# Reshaping a minibinder for the CNA-B domain of Colossin-B

The target, the CNA-B domain of *Dictyostelium discoideum* Colossin-B: LGGVVVTLYNSVFERVFDAFGNLVKEKTTGEDGEYSFEDLYSGQYIVHFGLVEGYSFTQQYAGTDPEIDSNASPVDGY

The starting minibinder, 87 residues long: QEEEEEMRRIEAEFNAQAAAAIAAALAREEEEEGEEVEVELNFRFRLSSGREYSFSFRIRFRGGLITSITVSGNPPPGMTLILPVNN

A model of the two together, with the target as the first chain:
């Protein structure tokens, strides 16, 4: 699955500026290779993996199924 | 629905493992006074749907604080990782 957007936030969920004063840009995953957030100010960070805008998982968030009576931990094959 | 619950549980475990690895790295940094320390976190998990994700982070610390975060692999969408640090 490609098209995951990686966004970096500070501890108050604000966009982050690097040590050079540049807004840290979002990166899209799903391709080969790496991407990094360099030259960060010291602090706590939040990394969010979101969907590309034209592709949504939000319809699944509404699935508030009743609890499933199973060994909820790592479920192997059904 | 069940996949959403699994992802939330994996997200919680992911954050717990990251916090533990970071704490261990910070303890080592204290012994190596002044040097930059790097932690590599590798995650592999499989959803009940059969979907698998494999990804890793390389996090660099100096003075007990994060200075760099590198992400590689195929992380699942809809997750949020909180990278705690000491005050």
């Amino acid at each position: 699955l490609g098209g995951v957007v990686v966004t970096l936030y500070n501890s108050v969920f604000e966009r982050v500026f690097d040590a050079f004063g540049n807004l840290v840009k979002e990166k899209t995953t799903g391709e080969d290779g790496e991407y990094s957030f360099e030259d960060l100010y010291s602090g706590q960070y939040i990394v969010h993996f979101g969907l590309v805008e034209g592709y949504s998982f939000t319809q699944q968030y509404a699935g508030t199924d009743p609890e499933i009576d199973s060994n909820a931990s790592p479920v192997d094959g059904y | 629905q069940e996949e959403e619950e699994e992802m939330r549980r994996i997200e919680a475990e992911f954050n717990a493992q990251a916090a533990a690895a970071i704490a261990a790295a910070l303890a080592r940094e204290e012994e190596e006074e002044g040097e930059e320390v790097e932690v590599e976190l590798n995650f592999r998990f499989r959803l009940s749907s059969g979907r698998e994700y494999s990804f890793s982070f390389r996090i660099r610390f100096r003075g007990g604080l994060i200075t760099s975060i590198t992400v590689s692999g195929n992380p699942p969408p809809g997750m949020t990782l909180i990278l705690p640090v000491n005050n």

The site is built around two target strands whose backbones are open to hydrogen bonding. The binder's third strand pairs with target Tyr35 and Phe37, and its fourth with target Tyr45, Val47 and Phe49. Hydrophobic side chains meet along these seams, and binder Arg58 forms a salt bridge with target Glu34.

All structures here are predictions, and every effect on binding is computed from them rather than measured. Each variant is built on the best design so far, called the working design, and compared with it.

## E6M, I69M and V85N

What happens when E6M in the helix joins I69M and V85N in the strands? The variant ranks about the same, so the starting design stays.

Binder Met69 keeps the backbone bond to target Phe37, but its flexible side chain lies against Leu8 and Phe37 instead of Leu40 and Tyr45. Binder Asn85 hydrogen-bonds to target Ser42, and binder Met6 reaches target Phe57. The pose shifts and the salt bridge disappears, so gains and losses may cancel.

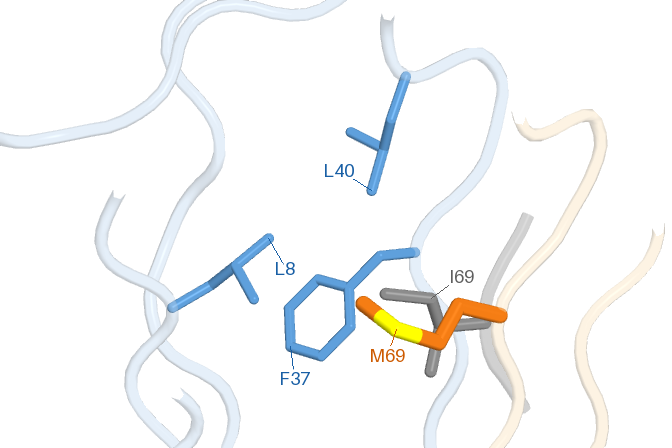
I69M near target Leu8, Phe37 and Leu40, with the old binder overlaid on the new pose, the old side chain gray, the new one orange and target residues blue. Only one of the repeated predictions is pictured each time, with dashes for its possible hydrogen bonds; the text goes by what most predictions agree on, which may be fewer bonds.

## I66F, T67Y, P75I and M79L

How does the binder take I66F, T67Y, P75I and M79L? Predicted binding is essentially unchanged, and none is kept.

The larger binder Phe66 settles against target Leu40 and Tyr45, while binder Tyr67 makes a backbone bond to target Glu38. Binder Ile75 and Leu79 still meet target Phe49, though the former loses target Thr29. As the pose shifts, binder Ile69 swaps its backbone partner from target Phe37 to Tyr35, rearranging the pairing for no evident gain.

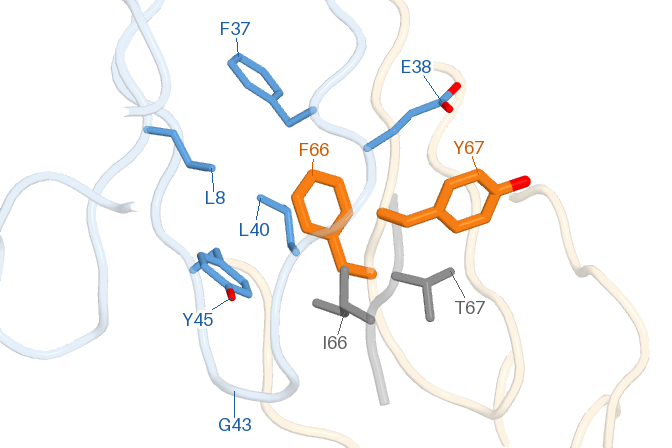
I66F and T67Y beside target Phe37, Glu38, Leu40 and Tyr45.

## E3D, G64H and L81M

What comes of E3D, G64H and L81M? This variant is a far better predicted binder and becomes the working design.

In a shifted pose, binder His64 forms a backbone bond with target Ser42, and binder Ile66 pairs with target Asp39 and Leu40. Binder Phe55 also reaches target Phe49. The longer pairing plausibly helps by satisfying backbone groups along the target loop. Binder Met81 keeps leucine's backbone bond to target Val47, and binder Asp3 has no stable contact. No single change can be credited.

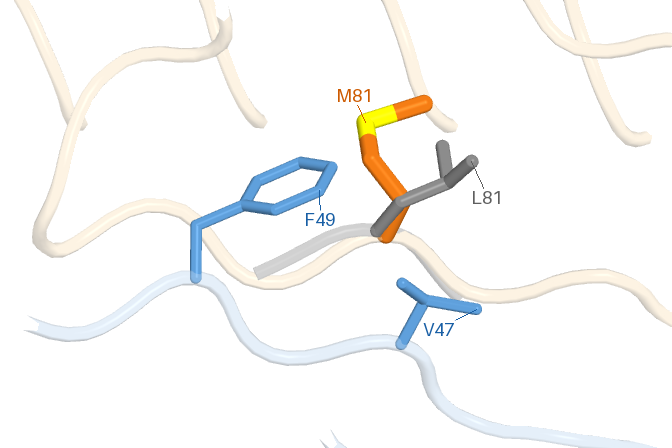
L81M next to target Val47 and Phe49.

## T67K and T80N

Does replacing two threonines, through T67K and T80N, matter? The variant is predicted to bind better, and both changes carry forward.

Binder Thr80 only grazes the target, whereas Asn80 rests against target Phe13, Ile46 and His48 and hydrogen-bonds to that histidine. Its amide reaches farther than threonine's hydroxyl, which may suit this partly polar patch. Binder Lys67 retains the backbone bond to target Asp39 and could contribute too.

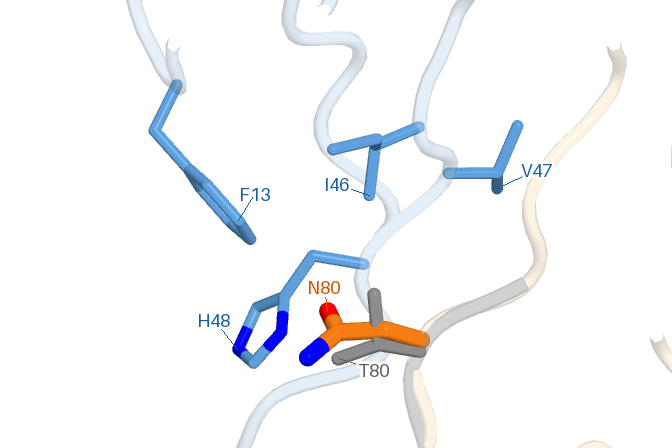
T80N among target Phe13, Ile46, Val47 and His48.

## L65M and N87Q

What do the longer side chains of L65M and N87Q do? The ranking hardly moves, and the working design stands.

Binder Met65 lies across target Ala19, Asp39, Leu40 and Tyr41, a surface leucine only skims. Binder Gln87 touches target Ser42 without asparagine's hydrogen bond, and binder Ser72 leaves target Glu34. The added packing may simply be offset.

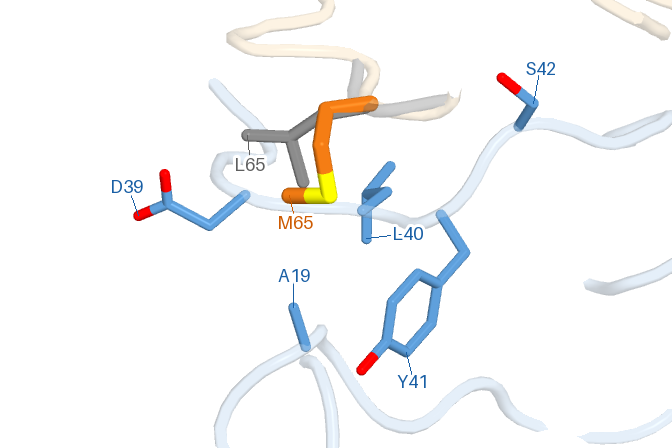
L65M beside target Ala19 and Asp39 through Ser42.

## E2P, L65M, I66V and N86D

How does L65M fare alongside E2P, I66V and N86D? The combination ranks slightly better, and all four enter the working design.

This time binder Met65 contacts only target Tyr41. The smaller binder Val66 keeps its backbone bond and packing with target Leu40 but gives up isoleucine's other contacts. Binder Asp86 stays against target Gly43 while losing a hydrogen bond to Gln44, and binder Pro2 has no steady partner. These sparser contacts do not explain the small gain.

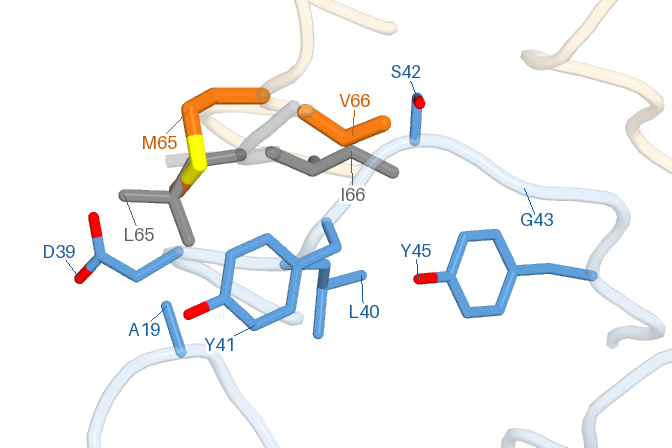
I66V and L65M near target Asp39, Leu40, Tyr41, Ser42 and Tyr45.

## A12V, F57I, I82R and D86S

Where do A12V, F57I, I82R and D86S lead? The variant is predicted to bind about equally well and is set aside.

In the binder, Ile57 loses the aromatic ring's contacts with target Val47 and Phe49, while Val12 stays out of contact. Binder Arg82 meets target Ile46 instead of Gln44, and binder Ser86 hydrogen-bonds to that glutamine. Either the ring is dispensable or the gains compensate.

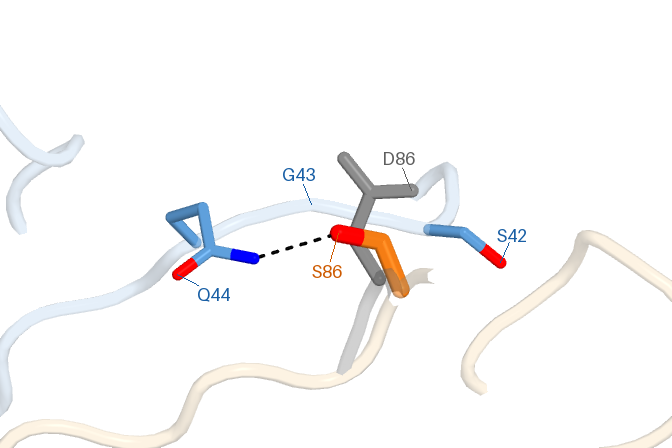
D86S with target Ser42, Gly43 and Gln44.

## M65L, G78I, M81L and D86E

What if M65L and M81L restore two leucines, together with G78I and D86E? The result is a poorer predicted binder and is dropped.

Local contacts largely persist, and binder Leu81 even adds one with target Phe49. Elsewhere, the salt bridge breaks and binder Asn80 parts from target Phe13. Branched leucine might seat the fourth strand differently from methionine, but the cause is not isolated.

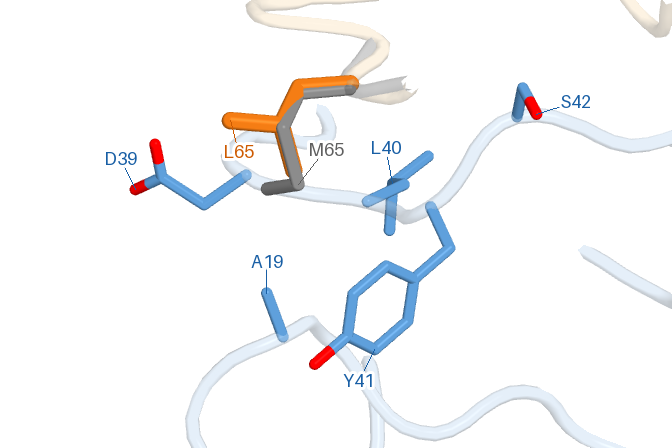
M65L near target Ala19 and Asp39 through Ser42.

## I69F, N74I, P77M and D86S

How do I69F, N74I, P77M and D86S play out? They rank far worse, and none is retained.

Binder Phe69 keeps its backbone bond but trades target Leu40 and Tyr45 for Val47, while binder Phe55 and Phe57 both lose target Phe49. A rigid ring at position 69 may crowd this hydrophobic cluster. Binder Ile74 finds target Leu1, binder Met77 exchanges target Val4 for Gly50, and binder Ser86 makes only glancing contact.

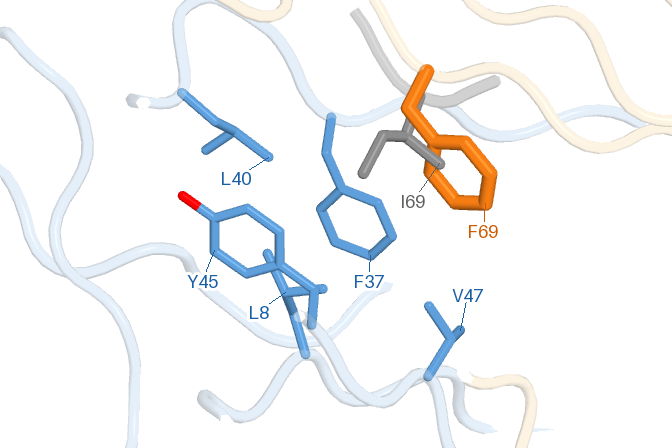
I69F among target Leu8, Phe37, Leu40, Tyr45 and Val47.

## E40T and I82R

Do E40T and I82R make a difference? Predicted binding stays about level, leaving the working design in place.

Binder position 40 has no stable contact before or after, and binder Arg82 again favors target Ile46 over Gln44. The helix picks up target Gln60 and Tyr61 while binder Ile69 loses its packing against target Phe37, apparently an even trade.

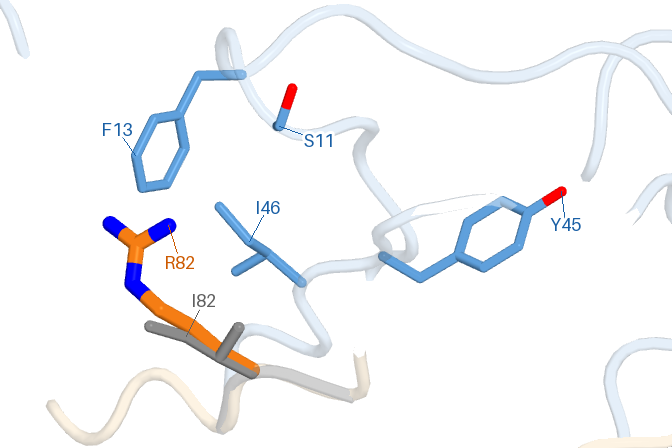
I82R near target Ser11, Phe13, Tyr45 and Ile46, with the old binder overlaid on the new pose.

## E35R, L41I and G78M

What follows from E35R, L41I and G78M? The variant ranks roughly level and is not adopted.

Binder Arg35 and Ile41 do not engage the target. Binder Met78 preserves glycine's backbone bond to target Phe49 and extends to Leu51 and Tyr61, so there seems to be room for a side chain. Against that, the salt bridge goes, as does packing between binder Asn80 and target His48.

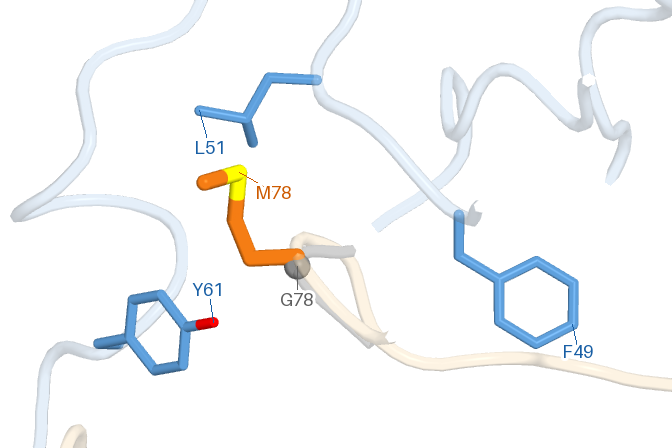
G78M with target Phe49, Leu51 and Tyr61, the old binder superimposed on the new pose.

## N80S, M81A, P84Y and D86K

How does the binder respond to N80S, M81A, P84Y and D86K? It is predicted to bind worse, so these are discarded.

Binder Ser80 still hydrogen-bonds to target His48 but lacks asparagine's packing against Phe13, Ile46 and His48. Binder Ala81 keeps its backbone bond, and binder Tyr84 and Lys86 touch target Gln44 and Gly43, respectively. The shortened side chains may cover too little surface, even with their hydrogen bonds intact.

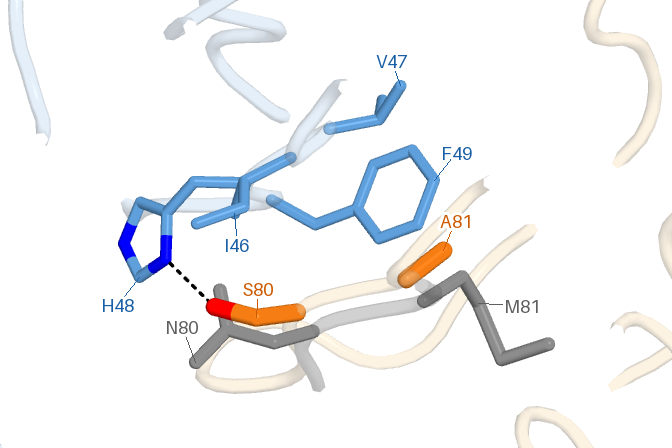
N80S and M81A along target Ile46 through Phe49, with the old binder overlaid on the new pose.

## I69W, P75Y and M81R

What about I69W, P75Y and M81R? This is a far poorer predicted binder, and it goes no further.

The binder cannot be placed reliably, so there are no new contacts to interpret. Tryptophan may be too bulky for isoleucine's place among target Phe37, Leu40 and Tyr45, and arginine may bring charge too near hydrophobic target Val47. Losing the loop proline could also matter.

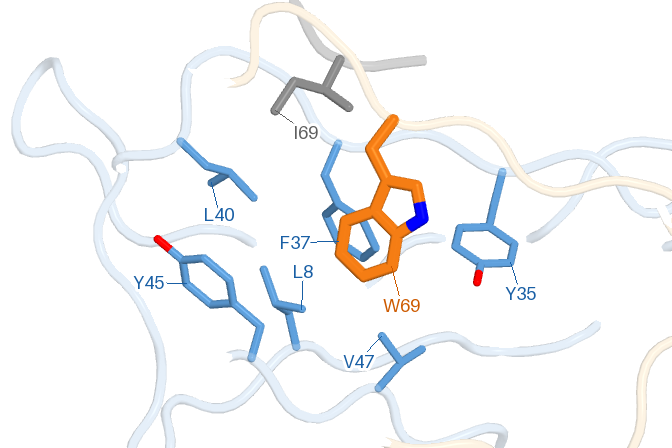
I69W with target Leu8, Tyr35, Phe37, Leu40, Tyr45 and Val47.

## Q1S, H64G, K67T and I82R

What happens when the reversions H64G and K67T accompany Q1S and I82R? The ranking is much the same, and the working design holds.

Binder Gly64 and Thr67 maintain the backbone bonds to target Ser42 and Asp39, suggesting that these need neither histidine nor lysine. Binder Ser1 has no steady contact, and binder Arg82 turns to target Ile46. Indirectly, this points to L81M and T80N as the likelier sources of the earlier gains.

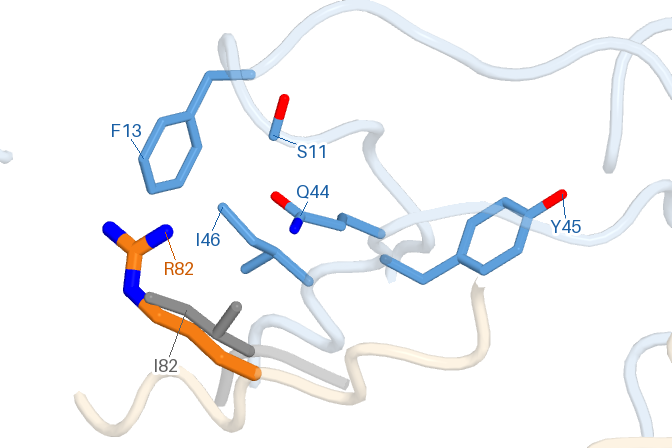
I82R beside target Ser11, Phe13, Gln44, Tyr45 and Ile46.

## E4H, F57Y, V71M and I82N

How do E4H, F57Y, V71M and I82N compare? Together they rank worse and are left behind.

Binder Met71 reaches target Val6, and binder His4 hydrogen-bonds to target Asp76. However, binder Tyr57 loses target Val47, binder Asn82 loses target Gln44, and binder Phe55 leaves target Phe49. A longer side chain at 71 or the added hydroxyl at 57 could disturb the hydrophobic cluster.

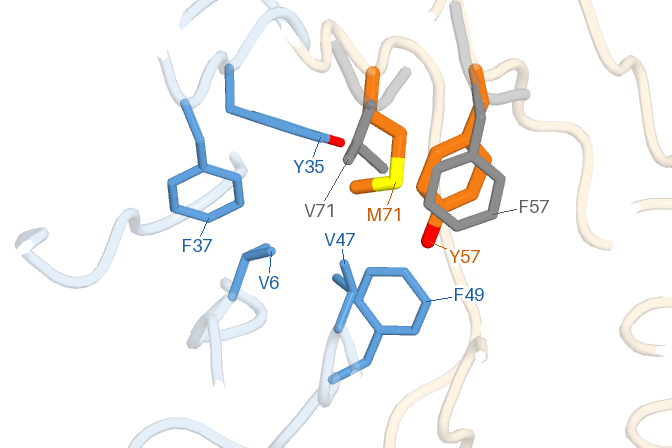
V71M and F57Y among target Val6, Tyr35, Phe37, Val47 and Phe49.

## E4H, V71L, N74I and P84S

And E4H with V71L, N74I and P84S? The variant is predicted to bind worse and is not kept.

The side chain of binder Leu71 meets target Phe37 instead of Tyr35, binder Phe57 disengages, and binder Ile69 loses target Leu40. Extra bulk at 71 may again displace its neighbors. Binder Ser84 bonds to target Gln44, binder His4 touches target Val75 and binder Ile74 brushes target Leu1, evidently without compensating.

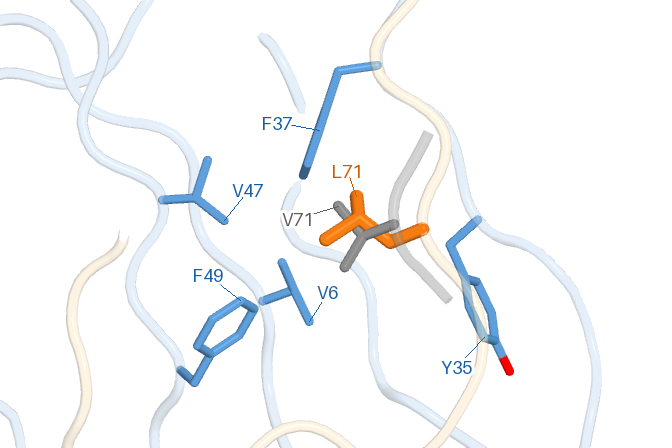
V71L near target Val6, Tyr35, Phe37, Val47 and Phe49.

## H64G, V66I and M81L

What does restoring starting residues through H64G, V66I and M81L do? It yields a poorer predicted binder, so the working design remains.

Binder Gly64 keeps its backbone bond, binder Ile66 regains target Asp39, Ser42 and Tyr45, and binder Leu81 touches target Phe49. Yet the salt bridge is lost, along with binder Thr70's hydrogen bond to target Ser36 and binder Ile69's packing with target Phe37. Given its earlier showing, M81L is a reasonable suspect.

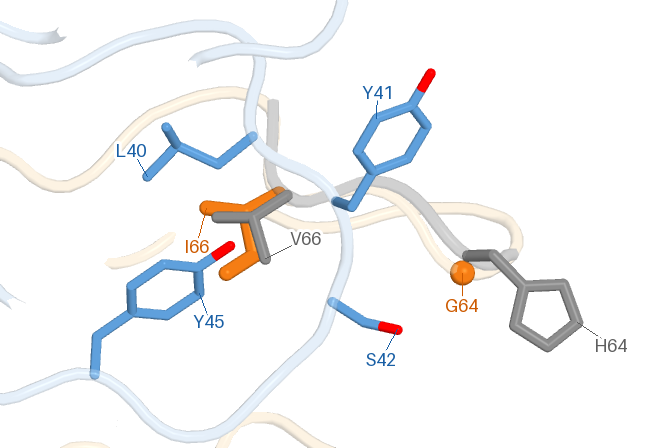
V66I and H64G beside target Leu40, Tyr41, Ser42 and Tyr45.

## Q1S, F57I, K67R and G78F

Where do Q1S, F57I, K67R and G78F leave the binder? It ranks about the same, and the changes are not carried forward.

Binder Phe78 spreads over target Leu51, Ser56, Phe57 and Gln60, while binder Ile57 loses target Val47 and Phe49. Binder Arg67 keeps its backbone bond, and binder Ser1 only grazes the surface. One ring gained may balance one ring lost.

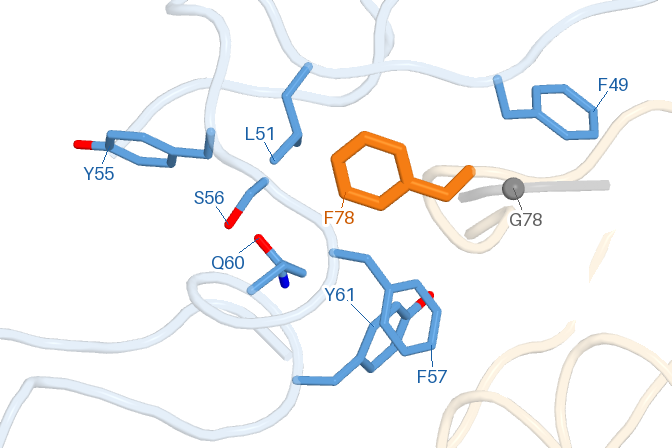
G78F with target Phe49, Leu51, Ser56, Phe57 and Gln60.

## What this target wants from a binder

The best design overall: QPDEEEMRRIEAEFNAQAAAAIAAALAREEEEEGEEVEVELNFRFRLSSGREYSFSFRIRFRGHMVKSITVSGNPPPGMNMILPVDN

It carries E2P, E3D, G64H, L65M, I66V, T67K, T80N, L81M and N86D. It is predicted to bind far better than the start, with moderate confidence in the modelled interface.

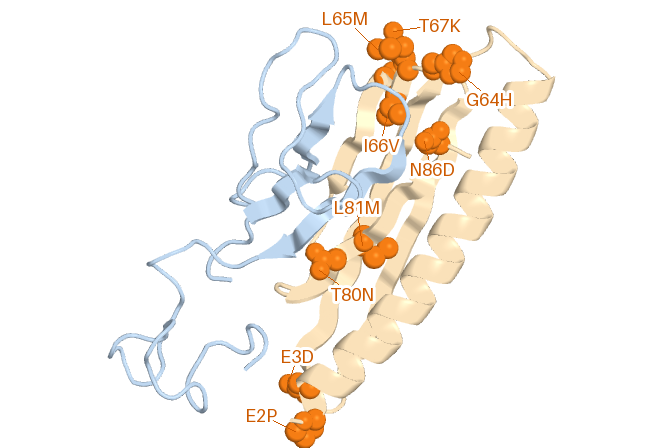
The final complex, with the target pale blue, the binder pale orange and side chains that differ from the start as orange spheres.

The predictions favor backbone pairing along two seams: binder positions 64 to 71 against target Ser42 to Tyr35, and binder positions 78 to 85 against target Phe49 to Gly43. Hydrophobic packing supports both, with binder Phe55, Phe57, Val71 and Pro75 gathered around target Phe49.

Because changes come in groups, side-chain preferences are inferences. On the binder, the predictions favor a medium aliphatic residue such as isoleucine at 69 and compact valine at 71. They also favor flexible methionine at 81, although its contacts do not show why, and asparagine at 80, which both packs and hydrogen-bonds at target His48. Binder positions 64 and 67 act through their backbones and appear tolerant, while 78 accepts methionine or phenylalanine without a net gain.

The changes to avoid are those seen only in poorer predicted binders, chiefly aromatic rings at 69, larger residues at 71, serine at 80, and leucine, alanine or arginine in place of binder Met81. Extra contacts from the helix bring no evident advantage, so the predictions favor preserving the fit of the paired strands over reaching for more surface.